# A nanobody against a Chitinophaga DUF4348 protein

The starting design is a 118-residue nanobody (VHH) that rests its CDR3 across a hydrophobic face of the target, a DUF4348 domain-containing protein from Chitinophaga, with CDR1 and CDR2 alongside. Every structure and effect described here is a model's prediction, untested by experiment. Numbering runs sequentially along each chain and follows no antibody scheme.

Target sequence: MSRKRNRRVLLIFALLFYFFKSVGQQYSCCDREIKPFIEAFREAESGEMDYTDTFKKSIRLIFEKEFDDSIMVMLDDSIIYNSMIITNKPYAPRAKFIDVDYSMKKDTPYLVIKRADGKCIWFYLIPGHRVAYINYFKDPGVWMVELSNIHRQYI

Starting nanobody: QVQLVQSGGGLVQAGGSLRLSCAASVRLSRIVLMGWYRQAPGKQRELVADISGDGSTNYADSGKGRFTISRDNAKNTVYLQMNRLKPEDTAVYYCHALAFRSRNPEAWGQGTQVTVSS

Predicted complex (target, then binder):
């Protein structure tokens, strides 16, 4: 009895370790990787929207200005968006919003955001942080991601 | 909103040294990446060196082995030490930073002239 339970527990930990290693391998797909910034929970100021809800499994991705790129977004390993994002033109929106519903997920999923040139970033979805501000800077070729509980207003 | 204050440029003889400084208006813990670009007349702007929030450094080939980037968190300042300067290093040097928690995360300094005479 106890030996079978110990083997099953060890197998579960081995599978979890393998899973985390695989996610870490995706993290290395960028030349220069900058960890996402996690903003401390704060109160909304005038003109801002409070997106805090630790039980709601959804996040808004906000691709800020300077995009003219083919972008792929994956939830875990499933493609949920694969198209052009244009935010760097006078006639284009100042930001592109992509709403991701992950209510079907039992554990803590991750997102991968990838450019056509293969440069990517990944991060875990954090309860209560339901807004992600996403930028890419070609000089020097880095992603910048900020997770927040606040939806800021653009001027 | 991040503002960058540059100092330390000027005229120097070939073989000499200069140290450029760039002070940020925010704590360096908010800085994702900070460093220098340069632009010579008639040339495109090019990376010289940068340093990330975790202390990792990156150098362009043109200054590798002669230039050193460093930071002082207490002063919110990043330094570029340039040794064994050559006339080819003559350019306007621009401080550059990417910061979290900013409506405009990218900031550029006003530029400082570095002139290396032969």
């Amino acid at each position: 009895m106890s030996r079978k339970r110990n083997r099953r527990v060890l197998l579960i930990f081995a599978l979890l370790f393998y899973f985390f290693k695989s996610v870490g391998q995706q993290y290395s797909c960028c030349d220069r990787e900058i960890k996402p910034f996690i903003e401390a929970f704060r109160e909304a100021e005038s003109g801002e929207m409070d997106y805090t809800d630790t039980f709601k499994k959804s996040i808004r991705l906000i691709f800020e200005k300077e995009f003219d790129d083919s972008i792929m977004v994956m939830l875990d390993d499933s493609i949920i968006y694969n198209s052009m994002i244009i935010t760097n033109k006078p006639y284009a929106p100042r930001a592109k919003f992509i709403d991701v519903d992950y209510s079907m997920k039992k554990d803590t999923p991750y997102l991968v955001i990838k450019r056509a040139d293969g440069k990517c970033i990944w991060f875990y979805l954090i309860p209560g942080h339901r807004v992600a501000y996403i930028n890419y800077f070609k000089d020097p070729g880095v992603w910048m991601v900020e997770l927040s509980n606040i939806h800021r207003q653009y001027i | 909103q991040v503002q960058l204050v540059q100092s330390g440029g000027g005229l120097v003889q070939a073989g000499g040294s200069l140290r450029l400084s760039c002070a940020a208006s925010v704590r360096l813990s908010r800085i994702v990446l900070m460093g220098w670009y340069r632009q010579a007349p008639g040339k495109q702007r090019e990376l010289v060196a940068d340093i990330s929030g975790d202390g990792s450094t990156n150098y362009a080939d043109s200054g590798k082995g002669r230039f050193t980037i460093s930071r002082d968190n207490a002063k919110n300042t990043v330094y570029l030490q340039m040794n064994r300067l050559k006339p080819e290093d003559t350019a306007v040097y621009y401080c550059h930073a990417l910061a979290f928690r900013s409506r405009n995360p990218e900031a550029w300094g006003q530029g400082t002239q570095v002139t290396v005479s032969s």

Binder Leu98, Phe100 and Pro105 cover the target's strand residues Phe137 and Met144 and its loop residue Phe37, while binder Val32 meets target Ile34 and Met144. At the rim, binder Asp50 forms a salt bridge with target Arg32, and framework Tyr37 hydrogen-bonds to the backbone of target Asp139. Each candidate is made by mutating the running best and is compared with it.

## CDR2 and the rim near target Arg32

The first candidate changes serine 52 to arginine in CDR2 and phenylalanine 100 to tyrosine in CDR3. Ser52 has no lasting contact, and Phe100 lies against target Phe37 and Met144. Predicted affinity is lower. Arg52 forms a salt bridge with target Asp31 and touches Glu33 and Ile34, while Tyr100 adds a hydrogen bond to the target's Lys35 backbone. However, binder Leu33, Asp50 and Asn58 all lose target Arg32, so the new bonds may come at the cost of a disturbed rim.

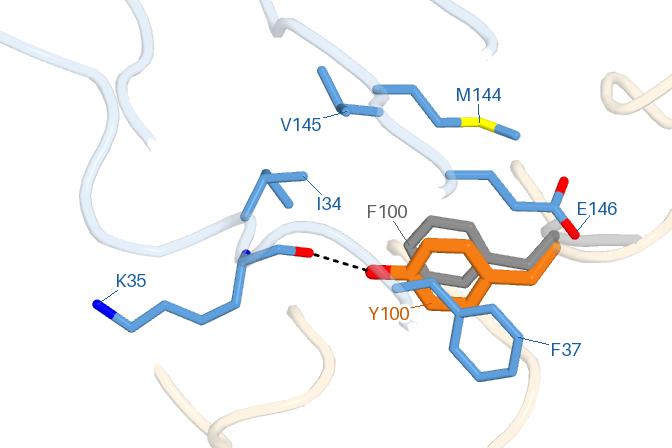
Phenylalanine 100 to tyrosine near target Lys35, Phe37 and Met144, with the old side chain gray, the new one orange and target residues blue. Throughout, dashed lines are the polar contacts of just the one model drawn; only those that persist from model to model count as bonds in the text.

Aspartate 50 to tryptophan and asparagine 58 to aspartate replace two CDR2 residues that meet target Arg32, through a salt bridge and side-chain packing respectively. The pair is expected to hurt. Trp50 only grazes target Glu33, Asp58 finds no stable partner, and binder Leu33 also loses Arg32. A new salt bridge from binder Glu106 to target Lys65 apparently cannot compensate.

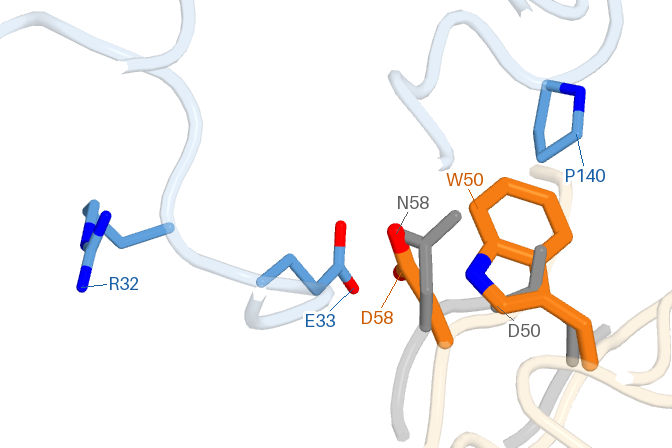
Aspartate 50 to tryptophan and asparagine 58 to aspartate, with target Arg32, Glu33 and Pro140.

## The face around target Phe37 and Met144

The next candidate combines valine 32 to phenylalanine with arginine 101 to leucine. Val32 touches target Ile34 and Met144; Arg101 lies against target Phe37 and Glu39, with a salt bridge to the latter. Predicted affinity rises, and this becomes the running best. Phe32 keeps valine's partners, while Leu101 gives up the salt bridge but retains the packing and a backbone hydrogen bond to target Glu146. Added hydrophobic surface may explain the gain, though neither mutation can be credited alone.

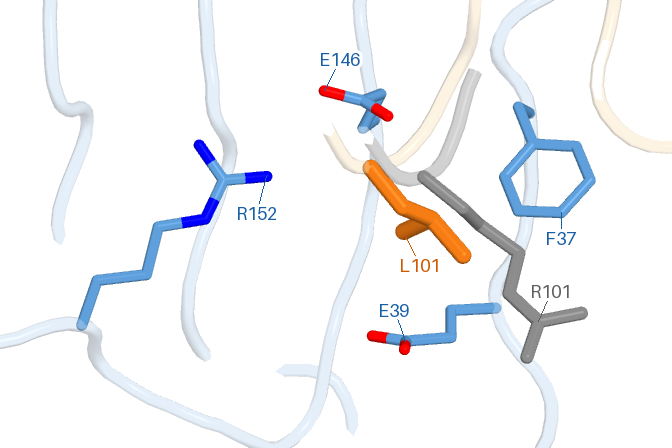
Arginine 101 to leucine beside target Phe37, Glu39 and Glu146.

Leucine 98 to isoleucine reshapes a CDR3 side chain that rests on target Phe137. This is expected to help, and it is carried forward. Ile98 reaches target Met144 as well, while binder Phe32 gains target Val142 and binder Phe100 touches Met144. Branching nearer the backbone may let these neighbours fit more closely over the strands.

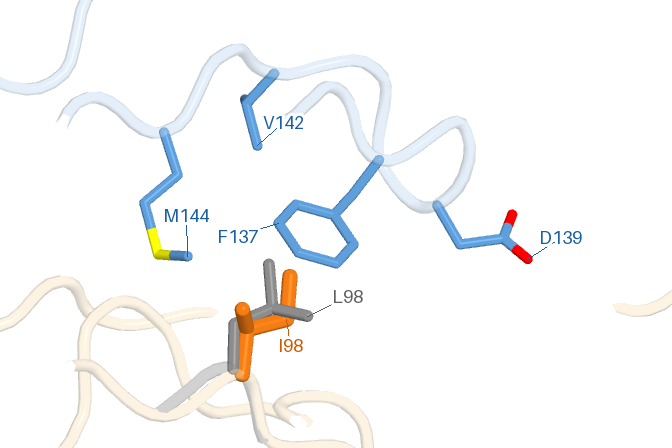
Leucine 98 to isoleucine among target Phe137, Val142 and Met144.

In CDR1, leucine 33 to arginine puts a charge where the binder touches target Pro140. Predicted affinity falls. Arg33 reaches Pro140 and Val142, but binder Phe32 loses target Ile34, and Asp50 and Asn58 lose target Arg32. A long, positive side chain probably sits poorly between nonpolar residues and a target arginine.

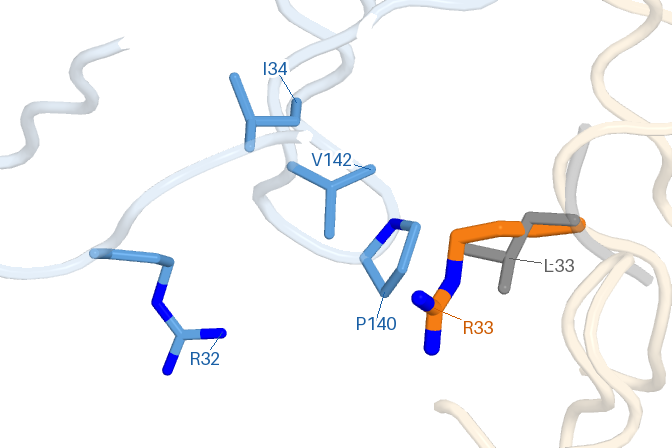
Leucine 33 to arginine near target Arg32, Ile34, Pro140 and Val142.

Phenylalanine 100 to leucine removes a ring that now touches target Phe37, Met144 and Glu146. Predicted affinity is higher, so Leu100 joins the running best. It keeps Phe37 and Glu146 but leaves Met144, and binder His96 comes against target Asp139. A smaller aliphatic group may let CDR3 settle more comfortably.

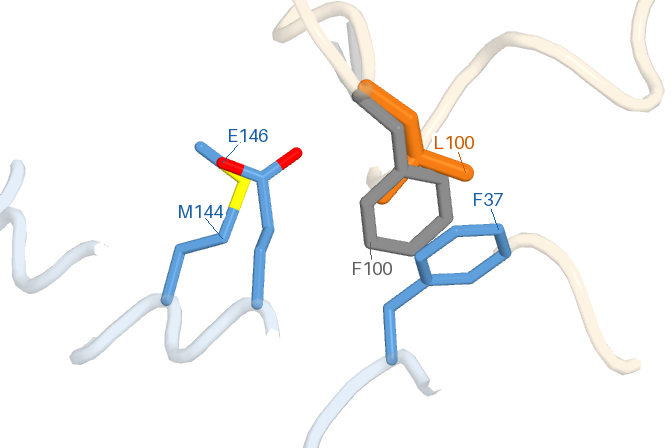
Phenylalanine 100 to leucine, with target Phe37, Met144 and Glu146.

Leucine 100 to valine further shortens this contact with target Phe37 and Glu146. Predicted affinity is about the same, and leucine stays. Val100 loses Glu146 but holds Phe37, suggesting that a modest hydrophobic group is enough here.

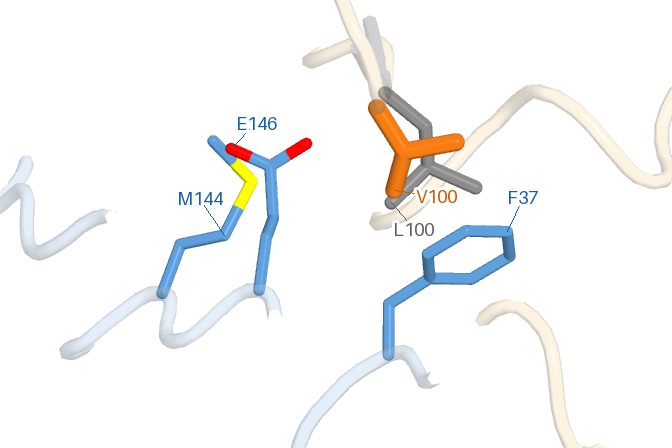
Leucine 100 to valine, with target Phe37, Met144 and Glu146.

Isoleucine 98 to leucine restores the original residue where isoleucine spans target Phe137 and Met144. No clear change in affinity is predicted, and Ile98 remains. Leu98 touches only Phe137, and binder His96 loses target Asp139. The contacts do not explain the tie; isoleucine's earlier advantage may have depended on having Phe100 nearby.

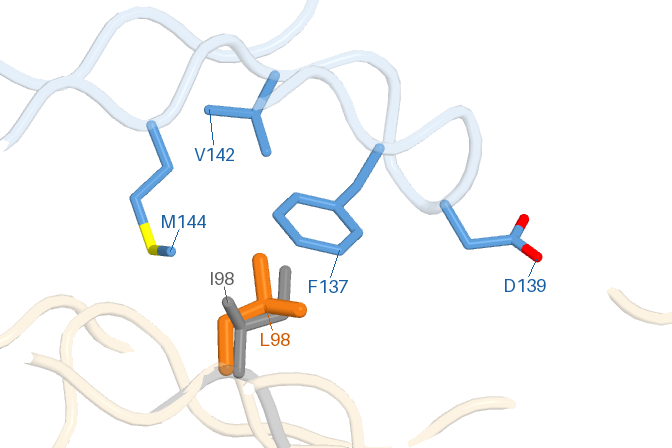
Isoleucine 98 to leucine among target Phe137, Val142 and Met144.

Another candidate pairs phenylalanine 32 to leucine, at target Ile34 and Met144, with leucine 100 to arginine, at target Phe37 and Glu146. Together they are expected to hurt. Leu32 keeps both partners, whereas Arg100 touches Phe37 without forming a salt bridge to Glu146. An unpaired charge on this hydrophobic face is a plausible cost, but losing the ring at 32 could also matter.

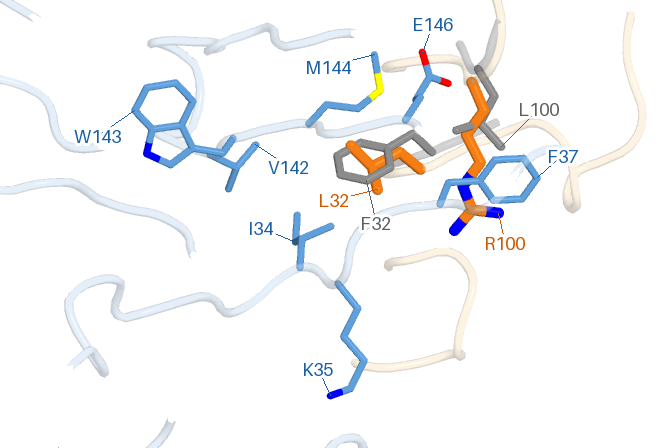
Phenylalanine 32 to leucine and leucine 100 to arginine, with target Ile34, Phe37, Met144 and Glu146.

## CDR3 and the surrounding polar edge

Arginine 103 to phenylalanine replaces a residue that hydrogen-bonds to the backbone of target Gln153 and lies against the like-charged target Arg152. Predicted affinity holds level, and the mutation is not kept. Phe103 instead meets target Arg94 and Tyr154. New packing and relief from repulsion may roughly offset the lost hydrogen bond.

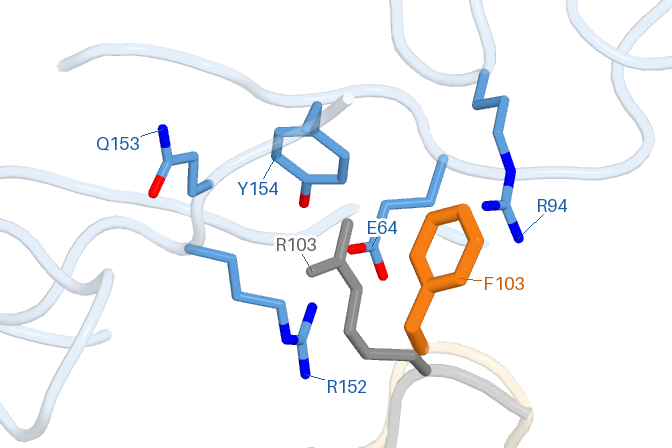
Arginine 103 to phenylalanine near target Arg94, Arg152, Gln153 and Tyr154.

Phenylalanine 32 to valine comes with serine 102 to glycine. Phe32 covers target Ile34 and Met144, while Ser102 just brushes target Arg152. Predicted affinity is much lower, and no reliable binding arrangement emerges. Valine was accommodated in the starting design, so a more flexible CDR3 from the glycine, or the combination, may be responsible.

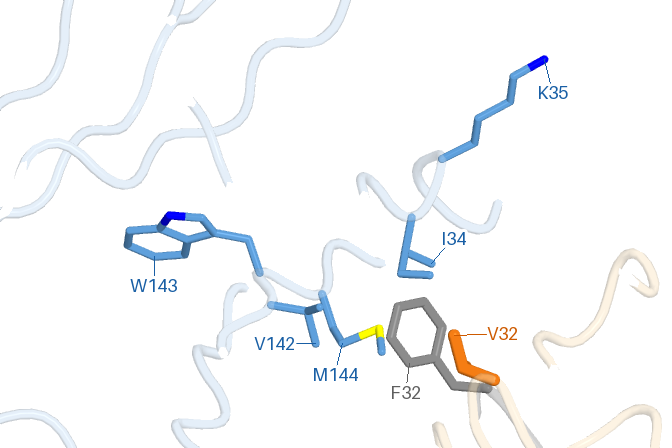
Phenylalanine 32 to valine, with target Ile34, Val142 and Met144.

Aspartate 50 to leucine and glutamate 106 to glutamine remove two negative charges, one paired with target Arg32 and the other beside target Phe137. The expected effect is neutral, leaving the running best unchanged. Leu50 turns to target Pro140, and Gln106 keeps Phe137. The salt bridge thus seems replaceable, perhaps because new nonpolar contact makes up for it.

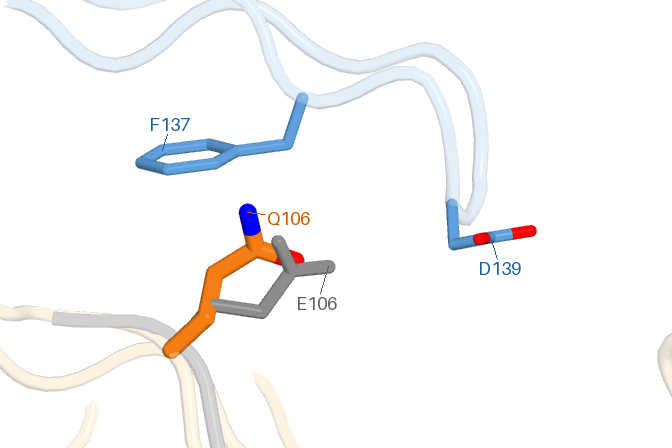
Glutamate 106 to glutamine beside target Phe137 and Asp139.

Isoleucine 98 to alanine trims the side chain over target Phe137 and Met144, and asparagine 104 to histidine alters a residue at the fringe of target Lys65. This is expected to hurt badly, and the nanobody can no longer be placed with confidence. Alanine likely leaves a gap at the centre of the interface, although histidine's share is unknown.

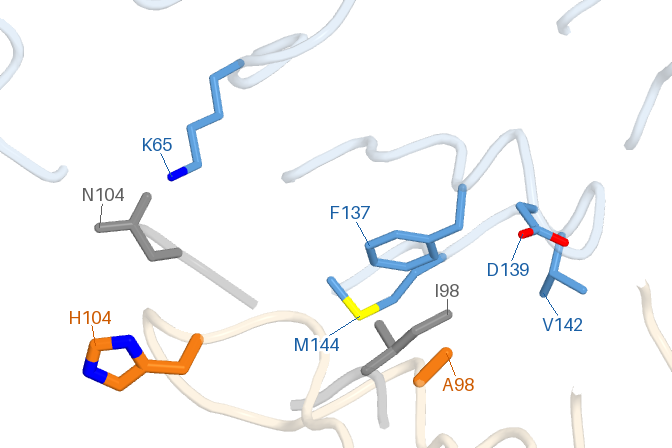
Isoleucine 98 to alanine and asparagine 104 to histidine, with target Lys65, Phe137 and Met144.

Isoleucine 98 to arginine changes the same contact with target Phe137 and Met144, alongside serine 102 to alanine near target Arg152. Predicted affinity drops sharply, and the binding mode is uncertain. Burying a long, charged side chain among hydrophobic residues is probably costly, but the effect of Ala102 cannot be separated out.

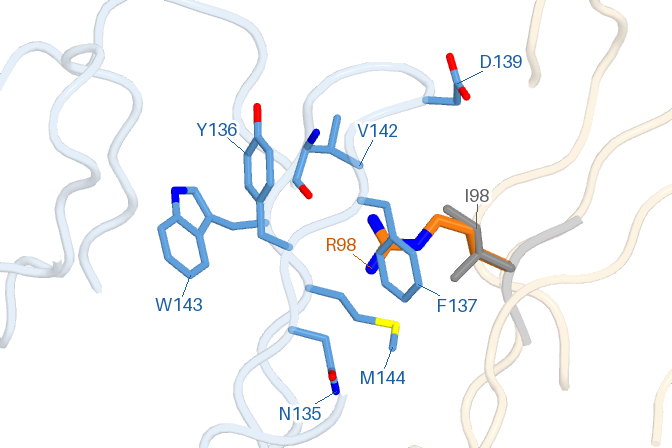
Isoleucine 98 to arginine, laid onto the earlier design's pose, with target Phe137, Val142 and Met144.

Leucine 101 to threonine is combined with arginine 103 to lysine. Leu101 lies against target Phe37 and Glu39, and Arg103 meets target Arg152 and Gln153. Predicted affinity is far lower. Thr101 keeps only the backbone hydrogen bond to target Glu146, while Lys103 leaves its partners and approaches the like-charged target Arg94. Since position 103 tolerates phenylalanine, lost packing at 101 is a likely contributor, possibly compounded by repulsion.

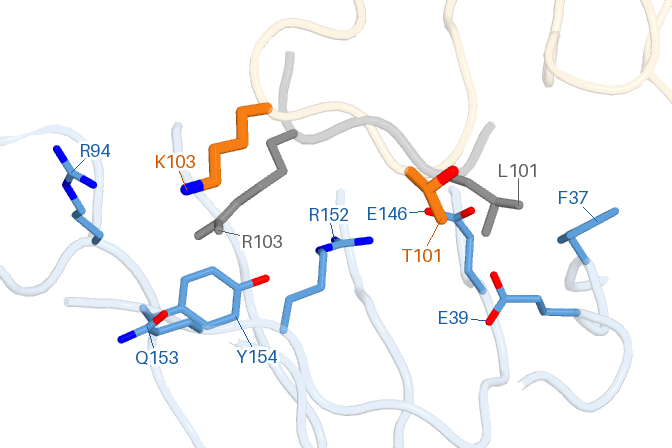
Leucine 101 to threonine and arginine 103 to lysine, with target Phe37, Glu39, Arg94 and Arg152.

## CDR1 and the interface margins

Leucine 33 to isoleucine alters a side chain that now touches target Ile34 and Pro140. Affinity is predicted to stay much the same, so leucine is retained. Ile33 holds Pro140 without Ile34, suggesting that either branched hydrophobic residue serves.

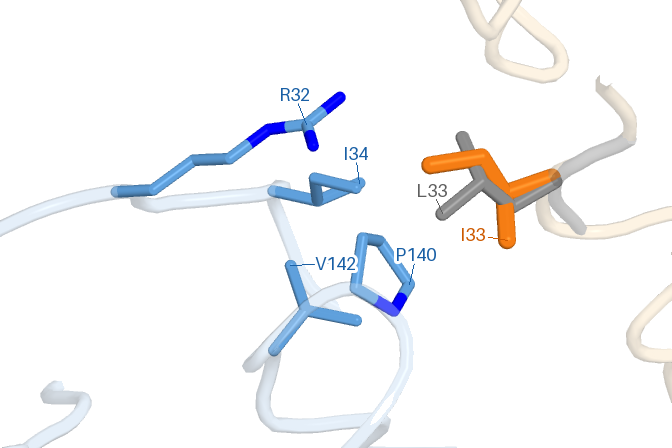
Leucine 33 to isoleucine near target Ile34 and Pro140.

Leucine 33 to proline changes the same contact with target Ile34 and Pro140. It is expected to hurt severely, and no dependable complex is modelled. Proline restricts the backbone and removes its amide hydrogen, which may distort the end of CDR1 and displace binder Phe32.

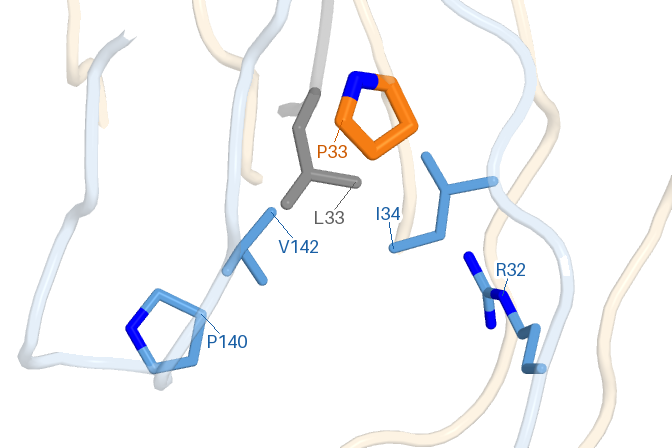
Leucine 33 to proline near target Ile34 and Pro140.

Asparagine 58 to alanine, at target Arg32, accompanies proline 105 to isoleucine, at target Phe137. Predicted affinity is lower. Ala58 still touches Arg32, and binder Ser56 gains hydrogen bonds to it, but Ile105 has no lasting contact. Binder His96 and Trp108 also lose target Asp139. Proline may help hold CDR3 in shape, though neither mutation is tried alone.

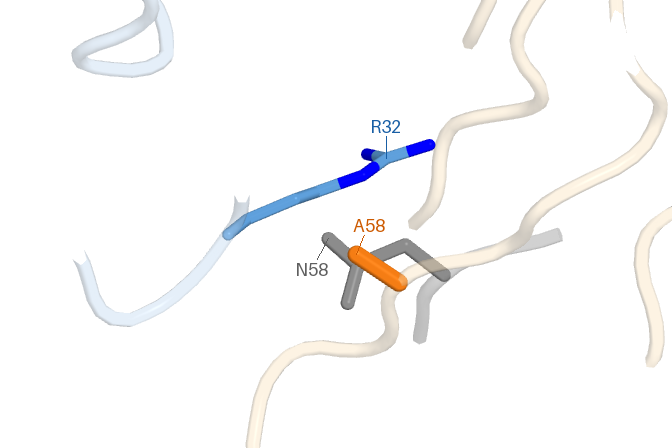
Asparagine 58 to alanine beside target Arg32.

## The whole interface

The best design overall carries valine 32 to phenylalanine, leucine 98 to isoleucine, phenylalanine 100 to leucine and arginine 101 to leucine. Its predicted affinity is far higher than the starting design's, and its interface is modelled with confidence.

Final nanobody: QVQLVQSGGGLVQAGGSLRLSCAASVRLSRIFLMGWYRQAPGKQRELVADISGDGSTNYADSGKGRFTISRDNAKNTVYLQMNRLKPEDTAVYYCHAIALLSRNPEAWGQGTQVTVSS

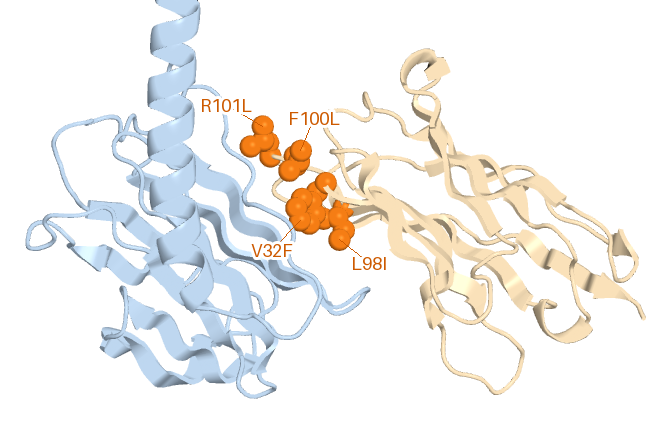
The final complex, with the target pale blue, the binder pale orange and side chains that differ from the start as orange spheres.

The predictions favor well-fitted hydrophobic cover over target Ile34, Phe37, Phe137 and Met144. On the binder, that means isoleucine or leucine at 98 and 33, leucine or valine at 100, and the pairing of Phe32 with Leu101, whose backbone bonds to target Glu146. Pro105 and Ser102 are safest left alone, although the evidence for both comes from paired mutations.

The rim appears more forgiving. Binder Tyr37, Arg45, His96 and Trp108 surround target Asp139, with Arg45 forming a salt bridge. Binder Asp50 pairs with target Arg32, yet a candidate with leucine there holds level, as does one with phenylalanine at 103.

The predictions argue against arginine or proline at binder position 33. With less certainty, they also disfavor arginine at 98 or 100, alanine at 98, threonine at 101 and tryptophan at 50. New salt bridges at the edge are not expected to repay a poorer fit elsewhere.